# Refining a nanobody against a PqqD family protein

The nanobody covers a mixed surface on its target, an HPr-rel-A system PqqD family protein from Alphaproteobacteria. The patch takes in a short strand, helical segments and neighbouring loops, with hydrophobic side chains set among charged ones.

Target sequence: MLRQAQHERGGGGRYVAAAADTLRIAPLDTLTAIYHRASGITHIVDSPVPELLEALSEPRSLSDLLGQLATDYDLTDADPAALTERLAELEAAGLVSRV

Starting nanobody: EVQLLESGGGEVQPGGSLRLSCAASGFTVSRRSMSWYRQAPGKQREWVSTIGVLGIKTYAESVKGRFTISRDNAKNTLYLQMSSLRAEDTAVYYCATSPSDSIIILVDGFAYWGQGTLVTVKP

Co-folded model of the target and the binder:
């Protein structure tokens, strides 16, 4: 079955957040300040960044991540393409990586 | 140009319900964090609820279980469904949006606000 082999290849690759001990997180009104110790950069971020980083404290595939968010939060209009776009933003900032 | 227009306010009895609307133009509501705030006479404006870019909803403790934030992407409109209303919910309600479509905020932007809609819960 080609599905099983291709199911495990990089298309279902996993994402993980920067290690929690490398981050300092503080509220800033309705936003969140995240200091990334490894890079020395402070990011001002909006939802769903704090929620994504929490859910990615362990490596997760895109589908597992979306499922975890739907379990943990009142979530009404997320889809895989929207999530992928936001993960790409976090990857570019160094807050999330692929494994 | 970003514009926000609230509507749906009015008078209601304690325990009643209202739905507020915030019609947005100049951006796509599903691509930004959007919030409701309220300001009672003589008080500072306080945060009520936010819906984030992926649709994660958060609420001030004082309104949890009574208010529901939502949006209709086809109408580009944010809603606040209020139920079990109390006298202390009397306020001008404002909608607001984040300054850009990015979830990592650029420092040169400002939040945008509507003009407000009055909710009066009779004693």
């Amino acid at each position: 079955m080609l599905r099983q082999a291709q199911h495990e290849r990089g298309g279902g690759g996993r994402y993980v957040a920067a290690a929690a001990d490398t981050l300092r997180i503080a509220p800033l009104d309705t936003l969140t300040a995240i200091y990334h110790r490894a890079s020395g950069i402070t990011h001002i971020v909006d939802s769903p960044v704090p929620e994504l980083l929490e859910a990615l404290s362990e490596p997760r595939s895109l589908s597992d991540l979306l499922g975890q968010l739907a379990t943990d939060y009142d979530l009404t209009d997320a889809d895989p393409a929207a999530l992928t776009e936001r993960l790409a933003e976090l990857e570019a900032a160094g807050l999330v990586s692929r494994v | 140009e970003v514009q926000l227009l609230e509507s749906g306010g009015g008078e209601v009895q304690p325990g009643g319900s209202l739905r507020l609307s915030c019609a947005a133009s100049g951006f796509t509501v599903s691509r930004r964090s959007m919030s409701w705030y309220r300001q009672a006479p003589g008080k500072q404006r306080e945060w009520v609820s936010t819906i984030g870019v992926l649709g994660i909803k958060t609420y001030a403790e004082s309104v949890k279980g009574r208010f529901t934030i939502s949006r209709d992407n086809a109408k580009n409109t944010l809603y606040l469904q209020m139920s079990s209303l109390r006298a202390e919910d009397t306020a001008v309600y404002y909608c607001a949006t984040s300054p850009s479509d990015s979830i990592i905020i650029l420092v040169d932007g400002f939040a945008y606000w509507g003009q407000g809609t009055l909710v009066t819960v009779k004693p």

Each round makes one or two swaps in the incumbent, the best design so far, and compares the two. Nothing here is measured experimentally: structures and binding effects alike are computational predictions. Residues are numbered sequentially along each chain, not by an antibody scheme.

## Round 1: positions 56 and 104

We begin with I to L at position 56 in CDR2 and I to S at position 104 in CDR3. I56 rests against target E51, Y73 and L75, and I104 against target E89 and L90.

For this pair, the model expects binding to fall sharply. No reliable bound structure emerges. Reshaping one hydrophobic contact and making another polar could each be costly, and their effects cannot be separated.

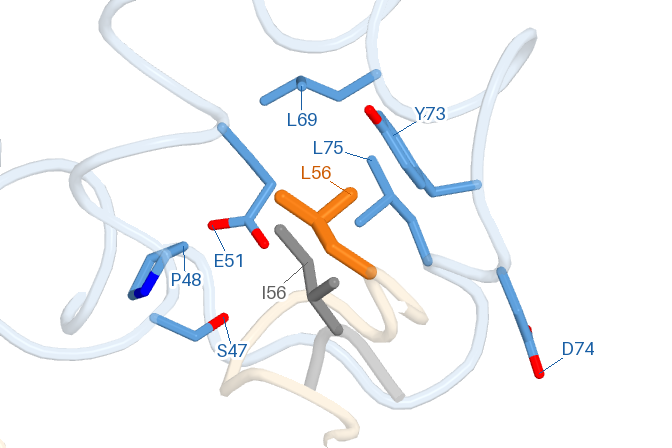
I to L at position 56, with the old side chain gray, the new one orange, and target residues including E51, Y73 and L75 blue. In every panel, a dashed line is a polar contact in that particular model; the discussion ignores those that don't recur across predictions.

## Round 2: position 98

Next comes S to L at position 98 in CDR3, where the serine just grazes target D46.

For this swap, predicted binding to the target is lower. The variant's placement is uncertain, but a bulky nonpolar group may sit poorly beside an aspartate.

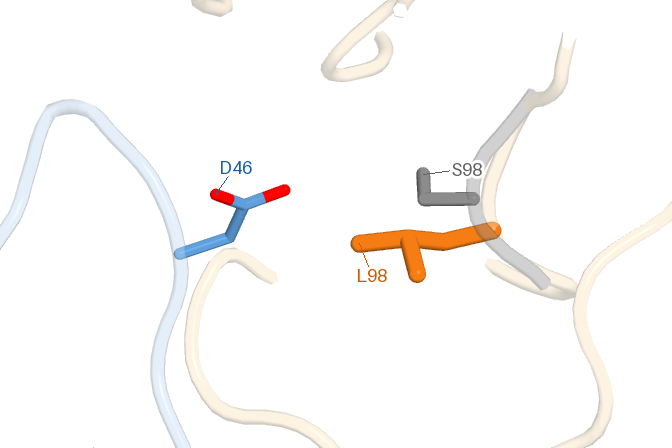
S to L at position 98, with target D46.

## Round 3: position 54

The swap is L to W at position 54 in CDR2. The leucine nestles against target P48, A82 and L83.

Bottom line on the tryptophan: much poorer predicted binding. The model settles on no trustworthy arrangement, plausibly because the indole is too large for the space between the target's loop and helix.

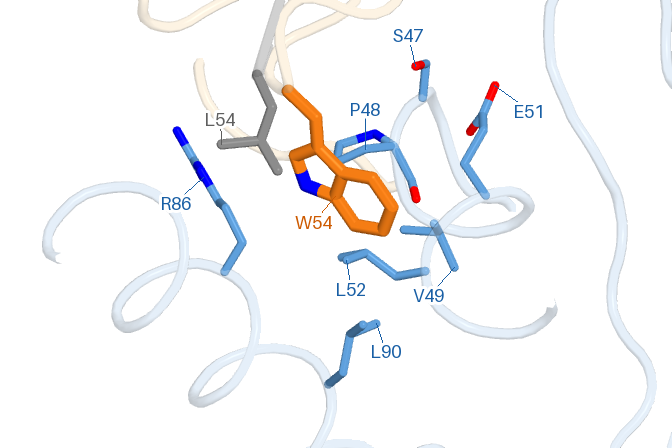
L to W at position 54, laid onto the earlier design's pose, with target P48, V49, L52 and R86.

## Round 4: position 31

In CDR1 we have R to G at position 31. The arginine forms a salt bridge with target E85, while lying near the like charge of target R86.

Engineered into the incumbent, the glycine is predicted to loosen binding greatly. Its contacts cannot be read reliably. Losing the salt bridge, perhaps along with some loop rigidity, seems to outweigh any relief from repulsion.

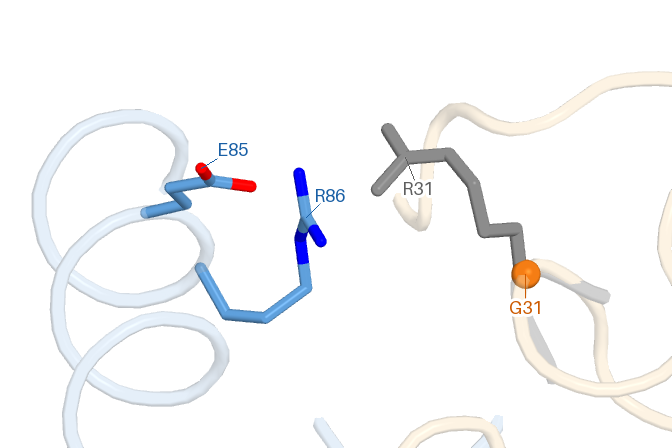
R to G at position 31, with target E85 and R86.

## Round 5: position 104

This round makes I to A at position 104, whose isoleucine leans on E89 and L90 in a target helix.

For the alanine, the model expects binding to fall, so the starting design remains the incumbent. There is no dependable structure to inspect, but a methyl group probably covers too little of that helix.

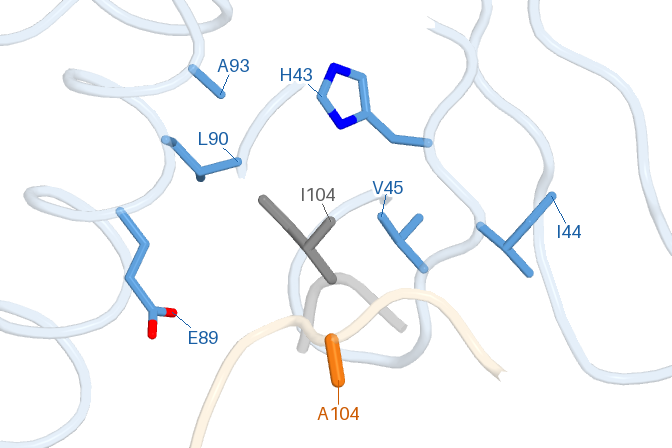
I to A at position 104, with target H43, E89 and L90.

## Round 6: position 109

The swap is G to E at position 109, a CDR3 site with no lasting target contact.

For the glutamate, computed binding is higher, and this variant becomes the incumbent. E109 makes no stable contact either, so the interface does not explain the gain. An effect on the loop's shape is one possibility.

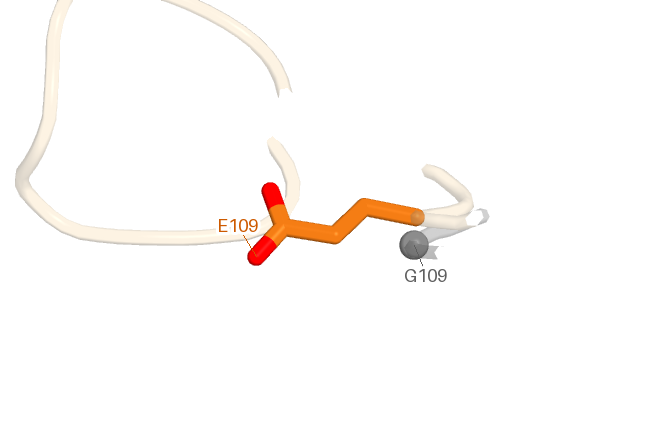
G to E at position 109, with no target residue near enough to draw.

## Round 7: positions 53 and 55

Two CDR2 swaps arrive together: V to W at position 53 and G to R at position 55. V53 touches target R86, and G55 shares a backbone hydrogen bond with target T76.

Bottom line on the pair: poorer predicted binding. W53 reaches target P48, L83 and R86, and R55 trades the backbone bond for a salt bridge with target D77. Meanwhile, binder L54 loses target A82 and L83, and binder K57 loses its packing against target D74. The larger residues may gain their contacts by displacing useful neighbours.

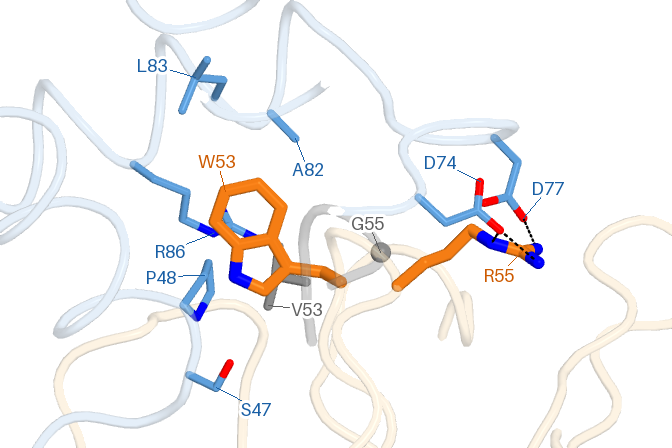
V to W at position 53 and G to R at position 55, with target P48, D77, L83 and R86.

## Round 8: position 105

Now consider I to L at position 105 in CDR3. The isoleucine lies against target L31 and I44, and its backbone hydrogen bonds to that of I44.

Built into the incumbent, the leucine tightens modelled binding and is carried forward. It keeps the same contacts, while binder I104 gains one with target H43. Moving the side chain's branch point may let the loop settle better along the target strand.

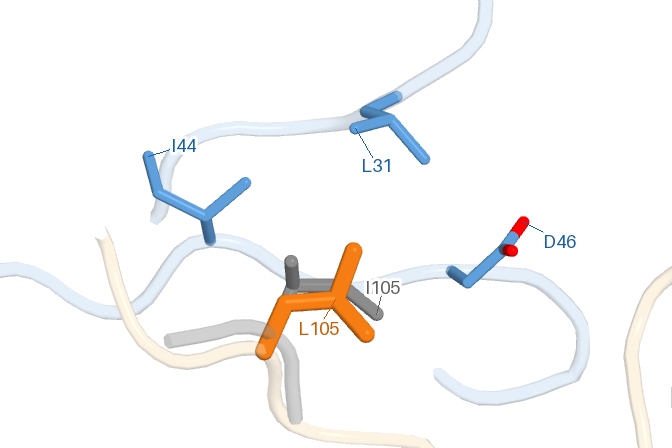
I to L at position 105, with target L31, I44 and D46.

## Round 9: position 106

One residue along is L to N at position 106. This leucine has no persistent contact with the target.

For the asparagine, the model expects binding to hold, and the incumbent stays. N106 also lacks a steady partner, which fits the tolerance for such different chemistry.

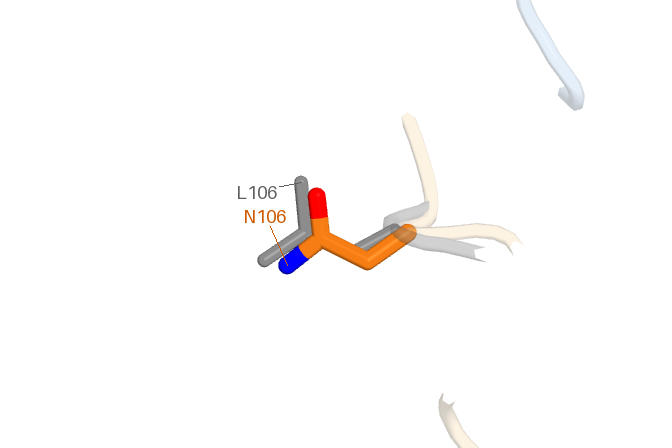
L to N at position 106, with no target residue within drawing range.

## Round 10: positions 104 and 106

Here I to L at position 104 accompanies L to N at position 106. I104 currently touches target H43 and L90, while L106 has no regular partner.

For the pair, predicted binding is higher, and both swaps enter the incumbent. Since N106 alone is neutral, L104 is the likely source, though it keeps only target H43. Binder R31, S33 and V107 gain contacts with target R86, D46 and I44 respectively, while binder I103 loses target D46 and P48. These mixed changes offer no simple explanation.

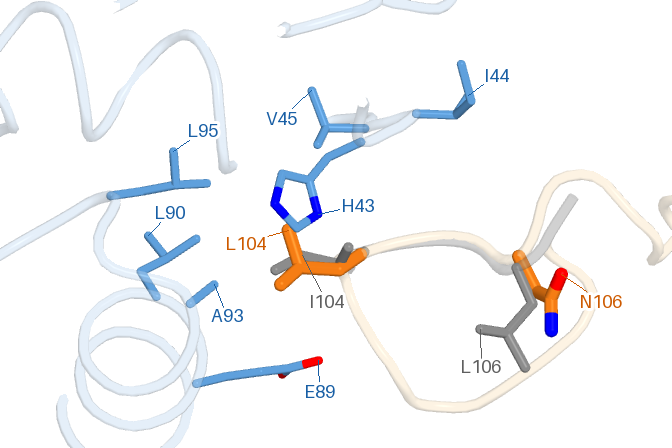
I to L at position 104 and L to N at position 106, with target H43, E89 and L90.

## Round 11: positions 59 and 104

The swaps are Y to V at position 59 in CDR2 and L to M at position 104. Y59 brushes target D74, and L104 sits against target H43.

Bottom line on these swaps: poorer computed binding. V59 has no stable contact, and M104 touches target H43 and V45. The contacts just gained by binder R31, S33 and V107 disappear, which may explain the decline, though either swap could be responsible.

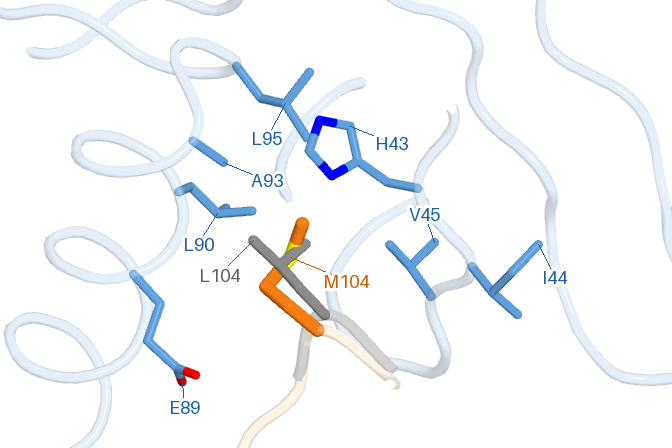
L to M at position 104, with target H43, V45 and L90.

## Round 12: position 56

This round makes I to M at position 56, where the isoleucine meets target E51, Y73 and L75.

Placed in the incumbent, the methionine is expected to loosen binding markedly. It keeps those partners and adds target P48 and L69. However, binder K57 loses its backbone bond and packing with target D74, and binder L54 loses target L52. The longer side chain may push CDR2 out of position, so touching more residues need not help.

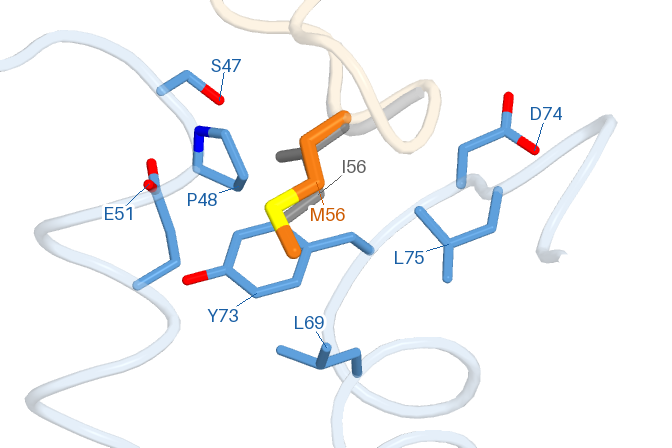
I to M at position 56, with target P48, E51, L69, Y73 and L75.

## Round 13: positions 57 and 105

We combine K to R at position 57 with L to Y at position 105. K57 lies against target D74 and bonds to its backbone. L105 does the same with target I44 and also touches target L31.

For this combination, the model expects binding to rise, and it becomes the incumbent. Both backbone bonds survive. R57 adds a salt bridge with target D74 and contact with T76. Y105 gives up target L31 but extends along I44, V45 and D46, hydrogen bonding to D46. Binder L104 also gains target L90 and L95. Both swaps offer a partner to a target aspartate, so either or both may contribute.

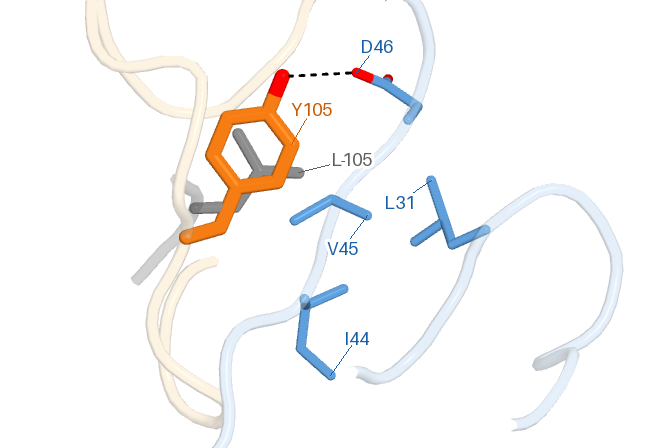
L to Y at position 105, with target L31, I44, V45 and D46.

## Round 14: positions 103 and 105

Next are I to Y at position 103 and Y to H at position 105. I103 sits among target V49, R86, E89 and L90, with a backbone hydrogen bond to E89. Y105 spans target I44 to D46.

For these swaps, modelled binding is far lower. Y103 reaches target P48 and L52, H105 retains only target I44, and binder V53 loses target R86. Crowding at 103, the lost hydrogen bond to target D46, or both could be responsible.

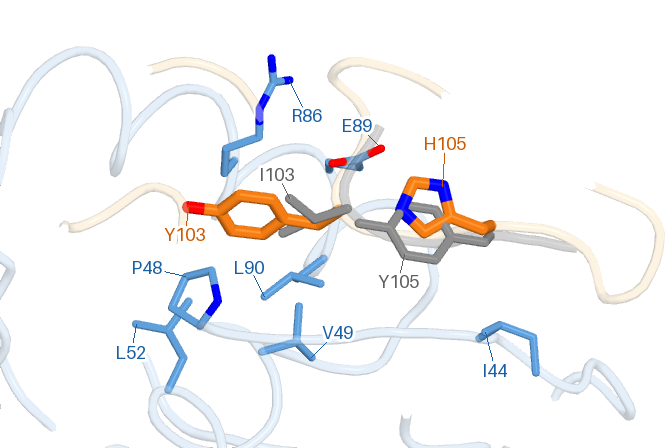
I to Y at position 103 and Y to H at position 105, with target I44, V49, R86 and L90.

## Round 15: positions 101 and 105

This round pairs D to G at position 101 with Y to L at position 105. D101 has a backbone hydrogen bond with target R86, and Y105 lines the target strand and bonds to D46.

Bottom line on this pairing: much poorer predicted binding. G101 only skims target E89, while L105 regains target L31 but lacks the D46 bond. Binder L104 loses target L90 and L95, and framework Y37 loses its hydrogen bond to target T30. A more flexible, less anchored CDR3 is a plausible joint cause.

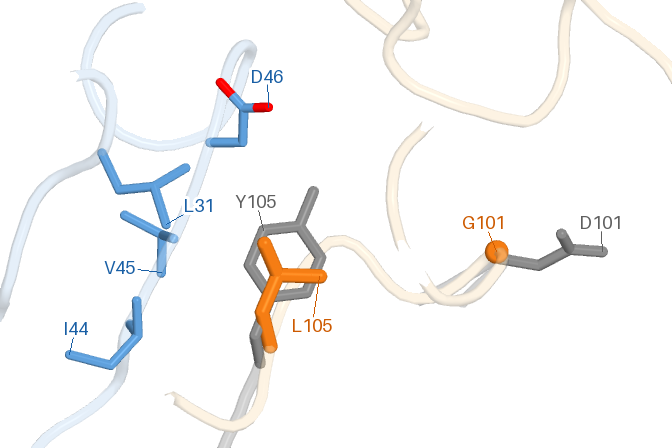
Y to L at position 105 and D to G at position 101, with target L31, I44, V45 and D46.

## Round 16: positions 59 and 104

The swaps are Y to H at position 59 and L to H at position 104. Y59 lightly contacts target D74, and L104 fits against target H43, L90 and L95.

Engineered into the incumbent, the histidines are predicted to loosen binding severely. H59 has no lasting contact, H104 keeps only target H43, and binder S102 and I103 lose their hydrogen bonds to target E89. A polar ring probably suits the target's leucines poorly, though position 59 may share the blame.

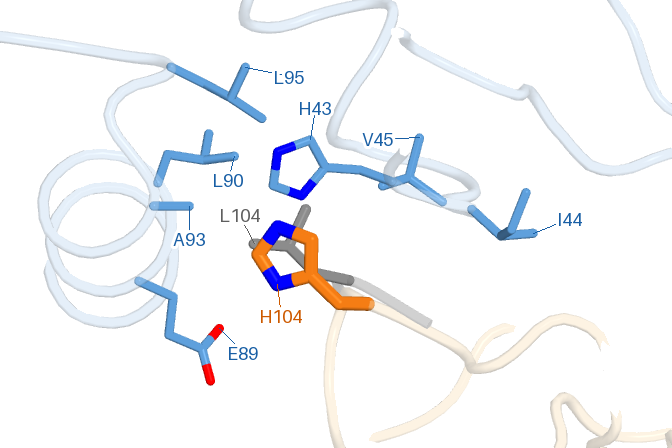
L to H at position 104, with target H43, E89, L90 and L95.

## The best design and what the target favors

The round 13 design is the overall best, with far better predicted binding than the start. It carries R57, L104, Y105, N106 and E109.

Final nanobody: EVQLLESGGGEVQPGGSLRLSCAASGFTVSRRSMSWYRQAPGKQREWVSTIGVLGIRTYAESVKGRFTISRDNAKNTLYLQMSSLRAEDTAVYYCATSPSDSILYNVDEFAYWGQGTLVTVKP

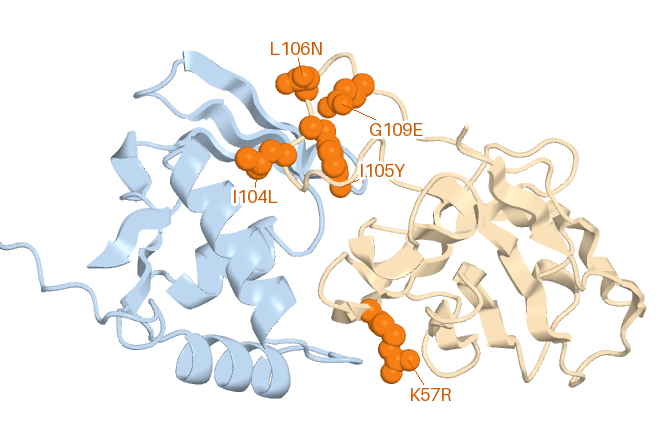
The final complex, with the target pale blue, the binder pale orange, and side chains that differ from the start as orange spheres.

The predictions favor an interface carried mainly by CDR3 and CDR2. In CDR3, they favor branched aliphatic residues at 103 and 104, against the region around target L90. Position 105 pairs with the backbone of target I44, and in the best design its tyrosine also reaches target D46. Binder D101 and S102 add hydrogen bonds to the target helix. Position 106 accepts leucine or asparagine, and glutamate is preferred to glycine at 109 for reasons the contacts do not reveal.

In CDR2, the favored arrangement is compact hydrophobic V53, L54 and I56 around G55, followed by a positive residue at 57 facing target D74. In CDR1, R31 supplies a partner for target E85.

The predictions argue against tryptophan at 54, methionine at 56, leucine at 98, glycine at 31 and alanine at 104. Polar residues at 104 and large aromatics at 53 or 103 also look unfavorable, although that evidence comes only from paired swaps. Added bulk appears useful only where the neighbouring residues keep most of their hold on the target.